A phenylalanine on a target loop, close to a run of three arginines, gives this site its mixture of greasy surface and positive charge. The target is an ASCH domain-containing protein from Rhodospirillales, possibly just one domain of it, and the binder is a 78-residue minibinder. No experiments back what follows: structures and outcomes alike are predictions.

Target: MARTEDILISVHPRHVDSMLSGRKTVELRRRPLKLSAGCRVWIYCTLPRGSVEAIGVVAEVVAAAPSVIWRDYGEQCGITKAEFDAYYEGAGTAYVVVFSLVTKLPSTFALGEIRRHLASFQPPQFFKRLLADGPELNLFNSALPLPVAA

Starting binder: NLDKKIEELMAEAAKKMTPEQAKQYLAFVKDIVAQNLTPDQVYDRYEAFFKEIGLSEDDMYDQLNAYARIFGMDEDPQ

In silico complex, binder last:
Amino acid sequence: MARTEDILISVHPRHVDSMLSGRKTVELRRRPLKLSAGCRVWIYCTLPRGSVEAIGVVAEVVAAAPSVIWRDYGEQCGITKAEFDAYYEGAGTAYVVVFSLVTKLPSTFALGEIRRHLASFQPPQFFKRLLADGPELNLFNSALPLPVAA
Amino acid sequence: NLDKKIEELMAEAAKKMTPEQAKQYLAFVKDIVAQNLTPDQVYDRYEAFFKEIGLSEDDMYDQLNAYARIFGMDEDPQ
């Protein structure tokens, strides 16, 4: 049946904090993202924290003019109108990932810990699709509870 | 130095490209680096190039991530 789709993104500490507090339920991008509803999004919190700390689940991906996105999602962006306008200056389209859920991982992975398992690991500047049964996904999945059926 | 950065980027690409694709990519990278492009402009150039040579979007992101790391390009996600 449908396989879980997994990606890794990098997010600044203040935005991770906003996601975990519930103030930020959307991720804003300047480029289209080919993500399906139900995709799992692993969140690397950038330096100074430098760790994979959270997992989100995609509800939908929306593309519209920035003014439309602000009207419909502004209170969920976790940033001010001035910051939003600066980010989309000159853009005709805003791309938005809407999360149904963002959860702090029970166990987090500091960058040094990841590299002890995966010496060549680099957090992505844009985003990275994680290979099914790949070493990165296997490591990160170990932070999640065992499946209920098991 | 610039030549070493280009060599590093090409070494990461070589495992996924034919020799022909790698020669095209080297020329593309040299052109990109010469122009002092913004991150958005780099992205647009990468997207066009990878579509033209028929490599996947995932391959494009792998190289964009490597480019950003090697050349110090900062993406400020919101």
């Amino acid at each position: 049946m449908a396989r879980t789709e997994d990606i890794l993104i990098s997010v600044h500490p203040r935005h991770v904090d906003s996601m975990l507090s519930g103030r930020k339920t959307v991720e804003l991008r300047r480029r289209p993202l080919k993500l399906s509803a139900g995709c799992r999004v692993w969140i690397y919190c950038t330096l100074p924290r430098g760790s994979v700390e959270a997992i989100g689940v995609v509800a939908e991906v929306v593309a519209a003019a920035p003014s439309v996105i602000w009207r419909d999602y502004g209170e969920q962006c976790g940033i001010t109108k001035a910051e939003f306008d600066a980010y989309y200056e000159g853009a005709g389209t805003a791309y938005v990932v809407v999360f149904s859920l963002v959860t702090k991982l029970p166990s987090t992975f500091a960058l040094g810990e990841i590299r002890r398992h995966l010496a060549s690991f680099q957090p992505p500047q844009f985003f990275k699709r994680l290979l099914a049964d790949g070493p990165e996904l296997n490591l990160f999945n170990s932070a999640l509870p065992l499946p209920v059926a098991a | 130095n610039l030549d070493k950065k280009i060599e590093e980027l090409m070494a990461e690409a070589a495992k996924k490209m034919t020799p022909e694709q790698a020669k095209q990519y080297l020329a593309f990278v040299k052109d990109i680096v010469a122009q002092n492009l913004t991150p958005d402009q780099v992205y647009d150039r990468y997207e066009a190039f990878f579509k033209e040579i028929g490599l996947s979007e995932d391959d494009m992101y792998d190289q964009l991530n490597a480019y950003a790391r090697i050349f110090g390009m900062d993406e400020d996600p919101q």

At the start, binder residues Y43, Y61 and L64 surrounded that phenylalanine, the target's F126. The binder's D40 and D44 paired with target R31, its N65 hydrogen-bonded to the target backbone at Q125–F127, and its tail reached toward target H12 and Y87. All changes were made in the binder, each set on the best design so far, the baseline.

## Round 1

D40T, N65W, E75K and D76I came out far behind in the prediction. No reliable pose emerged, so the contacts offer no explanation. Removing three acids beside an arginine-rich surface may have contributed, as may replacing a small hydrogen-bonding amide with tryptophan.

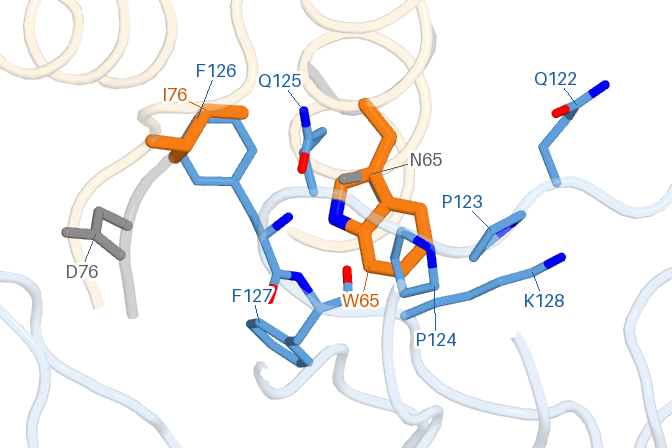
N65W and D76I superposed near target Q122–K128, with old side chains gray, new ones orange and target residues blue. Dashes in these pictures mark polar contacts in a single prediction; the text goes by what most predictions agree on, which may be fewer bonds.

## Round 2

D44N, L64E and D76A were predicted to be deleterious. On the binder's third helix, N44 lost the salt bridge to target R31. E64 formed its own, but put a charge against target F126, which lost contact with binder Y43 and Y61. That ring probably prefers nonpolar neighbours. A76 only rested against target H12, where aspartate had hydrogen-bonded.

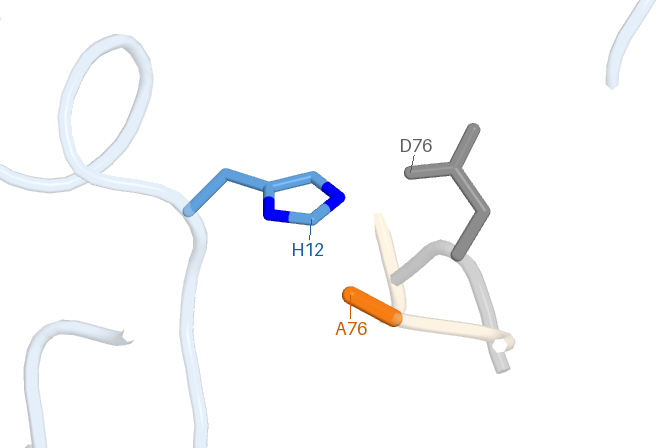
D76A beside target H12.

## Round 3

D40I, E57Q, N65Y and D76T were expected to hurt. The binder docked differently, with I40 against target L47 and P123, and Y65 against target P48. The old salt bridges at position 40 and backbone hydrogen bonds at 65 were gone, suggesting that they had helped set the orientation.

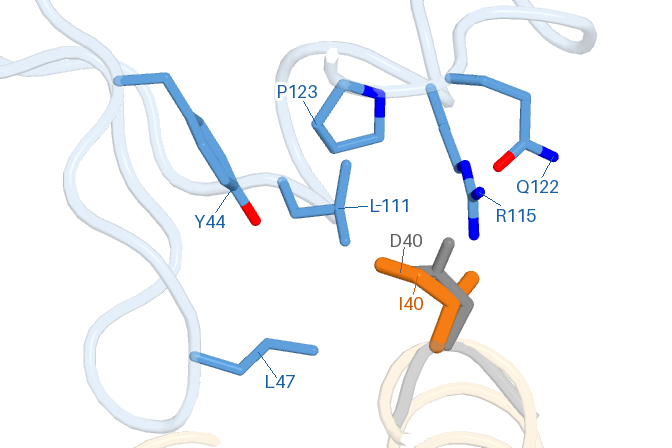
D40I with target L47, Q122 and P123.

## Round 4

E75P, D76E, P77S and Q78A came out far ahead in the prediction and became the baseline. The tail had rearranged. E76, one methylene longer than aspartate, formed a salt bridge with target R29 and hydrogen bonds to the backbone of R30 and R31. S77 hydrogen-bonded to target E27, which proline had only grazed. A78 gave up a hydrogen bond to target H15 but paired backbones with L28, while P75 settled against target S10 and H12. This network plausibly explains the gain, though no one change can claim it.

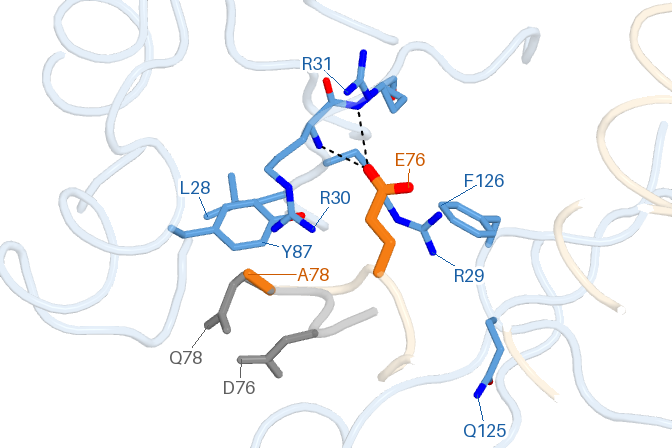
Q78A and D76E with target L28–R31, Y87, Q125 and F126.

## Round 5

P75Y, E76L and S77D fell behind in the prediction. Y75 reached target F126, but leucine could not reproduce the glutamate's side-chain bonds, and D77 put a negative charge beside target E27. Binder A78 also lost its pairing with target L28, so the tail seems to have loosened.

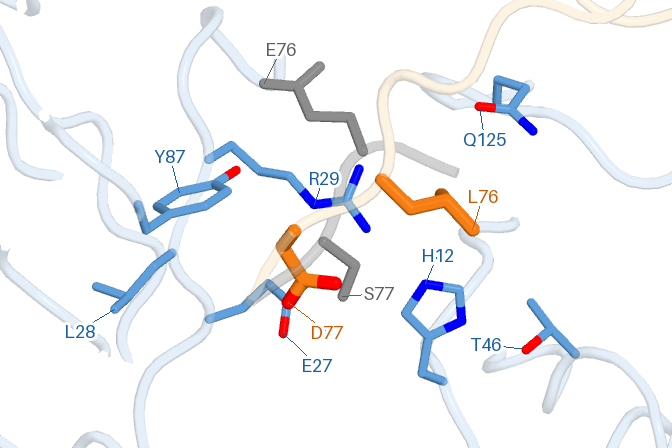
E76L and S77D near target H12, E27 and R29.

## Round 6

Y43Q, L64F and D74R were predicted to be strongly deleterious. Q43 hydrogen-bonded to target R31 but no longer touched F126, and binder D40 lost its bonds to R31. F64 still met target F126, while R74 merely brushed it. The tyrosine may matter because it spans both target side chains.

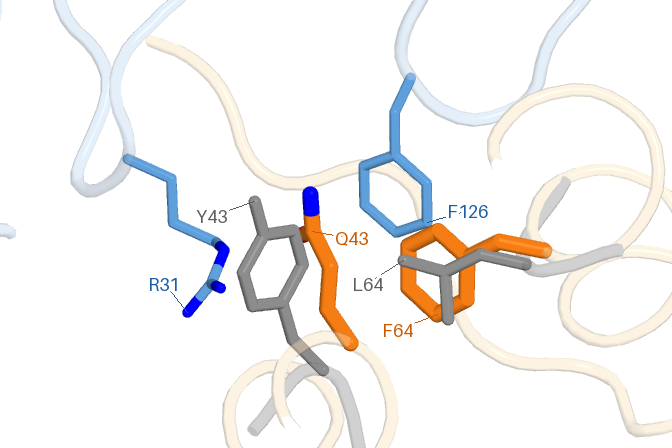
Y43Q and L64F beside target R31 and F126.

## Round 7

Y43R, A68E, P75N and E76L were expected to hurt badly. The complex could not be modelled with confidence, leaving only chemical guesses. R43 would bring positive charge toward target R31, and L76 again removed the acid that had met target R29.

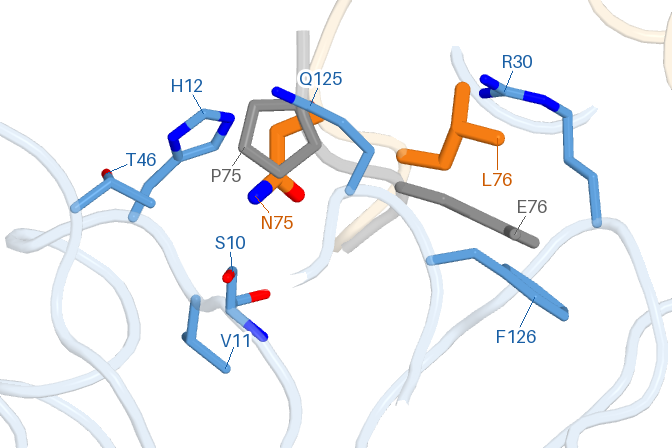
E76L and P75N with target S10–H12, R30, Q125 and F126.

## Round 8

P39M, D58N and Y61F were predicted to be beneficial and were carried forward. Proline had made no lasting contact, whereas the long, flexible M39 lay against target Q125 and F126. On the fourth helix, F61 kept target F127 but left F126, which binder A68 now touched. N58 surrendered the salt bridge to target R129. The added nonpolar packing may have been responsible.

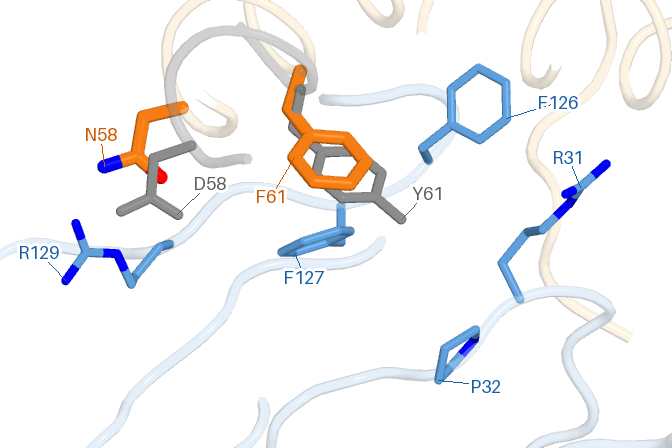
Y61F and D58N near target F126, F127 and R129.

## Round 9

With E57W, N58K, F61W and R69S, the design dropped far behind in the prediction. There was no trustworthy pose to interpret. Tryptophan may be too large beside target F127, and K58 could be repelled by target R129.

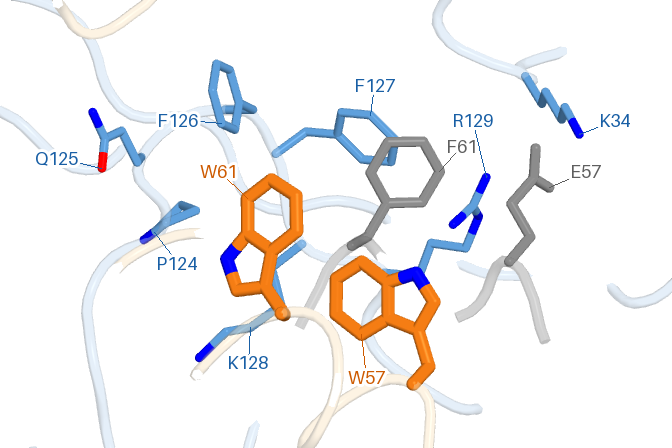
F61W and E57W with target K34 and P124–R129.

## Round 10

E57T, M73I and E76Q were predicted to be neutral, and the baseline stayed. The salt bridges from binder 57 to target K34 and from 76 to R29 both disappeared. Yet Q76 kept backbone-mediated hydrogen bonds to target Y87 and Q125, and I73 preserved its own to Q125. A long polar side chain at 76 may therefore suffice without the charge.

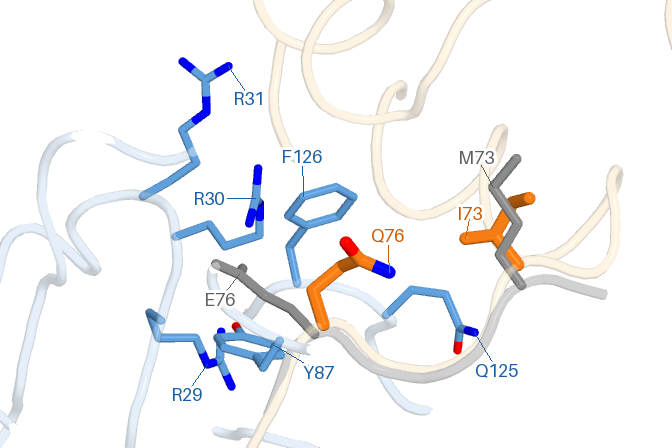
E76Q and M73I beside target R29–R31, Y87 and Q125.

## Round 11

M39L, E57K, E76S and S77K were expected to hurt considerably. The short S76 retained only target Y87, and K77 left target E27 for S10 and H12 despite its complementary charge. L39 still touched target F126, while K57 lost K34. Since that bridge had seemed dispensable, the tail is the likelier cause.

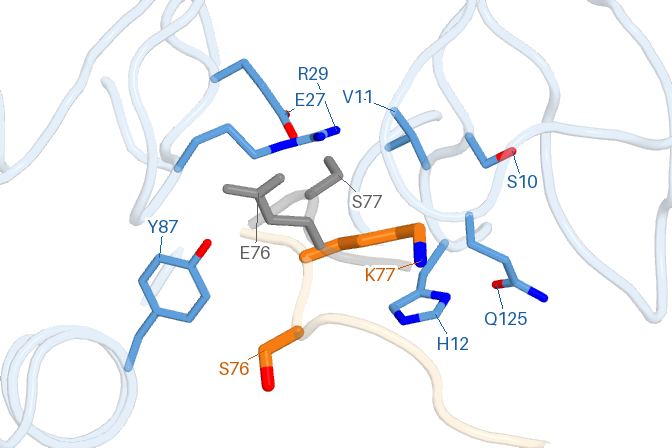
E76S and S77K near target S10–H12, E27 and Y87.

## Round 12

K4A, M39Q and N58D came out level in the prediction and were not kept. Position 4, on the first helix, had no steady target contact either way. Q39 still met target F126 and added a hydrogen bond to R30, so methionine does not appear essential. D58 restored the bridge to target R129 without a net gain.

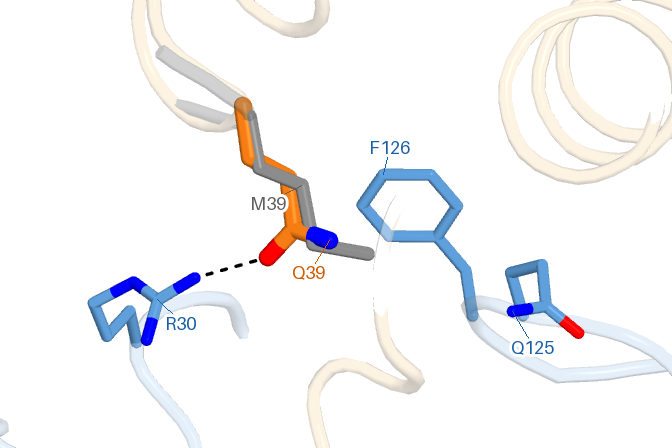
M39Q with target R30, Q125 and F126.

## Round 13

The prediction put M39I, D40H, Y43H and R69G far behind. I39 lost the target, H40 gave up the salt bridges to target R30 and R31, and G69 no longer reached target Q122. H43 still spanned target R31 and F126, but binder E76 lost its bridge to R29. The damage appears to have spread from helix to tail.

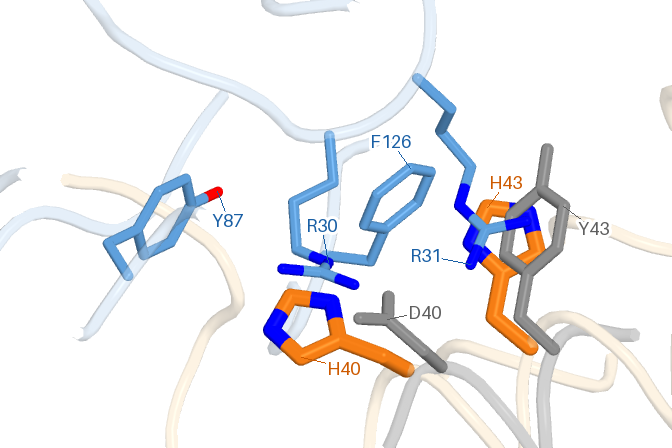
D40H and Y43H beside target R30, R31 and F126.

## Round 14

Y43W, N58D and M73S were predicted to be markedly deleterious. W43 and S73 kept their predecessors' contacts, and D58 regained target R129, so those contacts explain little. Binder M39, D40 and E76 each lost some packing, perhaps because the larger ring shifted its neighbours.

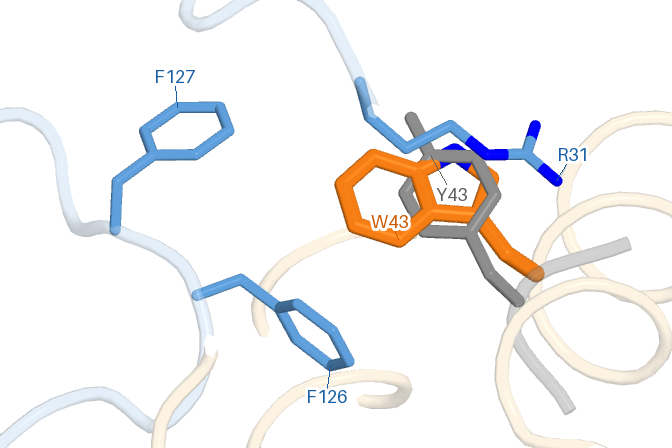
Y43W with target R31, F126 and F127.

## Round 15

P75Q, S77H and A78L finished far behind in the prediction. Q75 and H77 turned to target Q125, abandoning S10, V11 and E27. L78 packed more widely, including against target H15 and I79, but lost the backbone pairing with L28. Larger side chains apparently pushed the tail out of register.

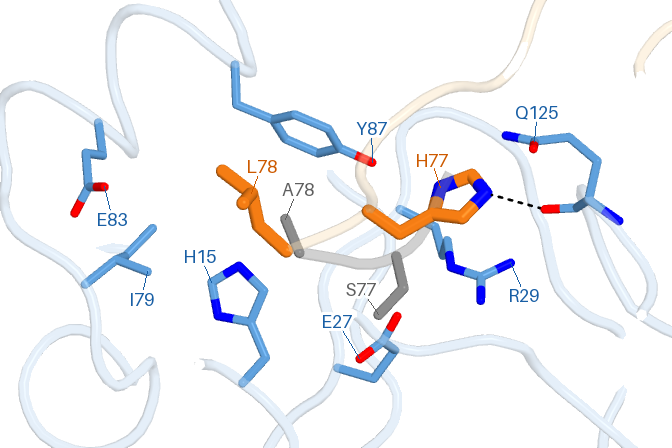
A78L and S77H near target H15, E27, I79 and Q125.

## Round 16

M39Q, D44E, E57Q and D74K were expected to hurt substantially. E44 kept the bridge to target R31, Q39 still touched F126, Q57 lost the bridge to K34, and K74 only skimmed Q125. These modest differences do not account for the loss, although removing two acids and adding a lysine may suit this basic surface poorly.

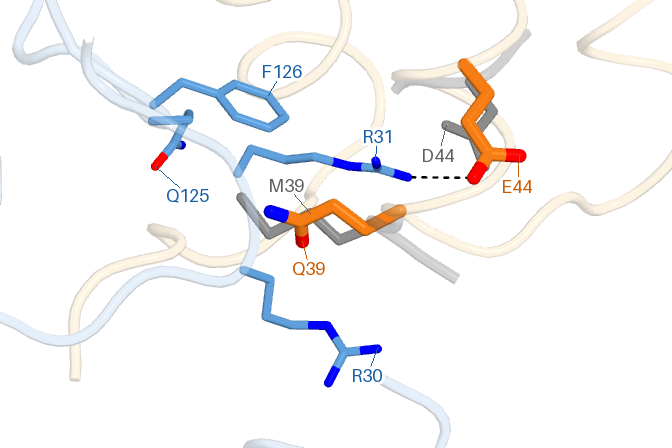
M39Q and D44E beside target R30, R31, Q125 and F126.

## What the target wants

The best design was the round 8 baseline, carrying P39M, D58N, Y61F, E75P, D76E, P77S and Q78A. It came out far ahead of the start in the prediction, with a confidently modelled interface.

Final binder: NLDKKIEELMAEAAKKMTPEQAKQYLAFVKDIVAQNLTMDQVYDRYEAFFKEIGLSENDMFDQLNAYARIFGMDPESA

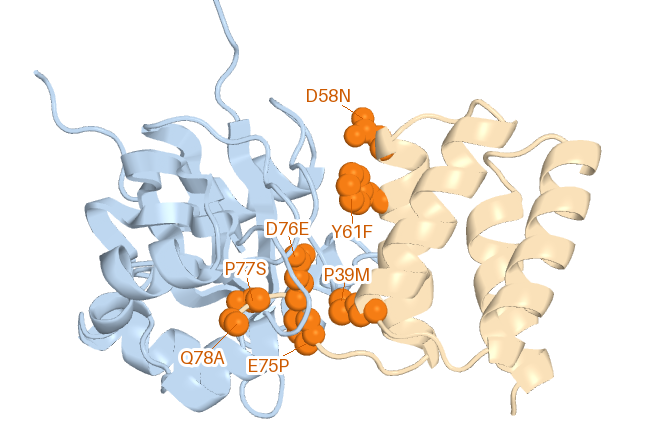
The final complex, with the target pale blue, the binder pale orange and side chains that differ from the start as orange spheres.

The predictions favor enclosing target F126 and F127 with largely nonpolar binder side chains: Y43, F61, L64, A68 and methionine at 39, where glutamine also seemed tolerable. They favor aspartates at binder 40 and 44 facing the target's R30–R31 patch, and N65 to hydrogen-bond with the target backbone at Q125–F127. In the tail they favor proline at 75, glutamate or glutamine at 76, a small hydrogen-bonding serine at 77 for target E27, and alanine at 78, whose backbone pairs with target L28. The salt bridges to target K34 and R129 look optional.

Changes were always tested in groups, so the warnings are inferences too. The predictions argue against replacing binder D40, Y43 or N65, enlarging residues 77 and 78, making 76 short or greasy, placing an acid beside target E27, and adding positive charge near the target's arginines.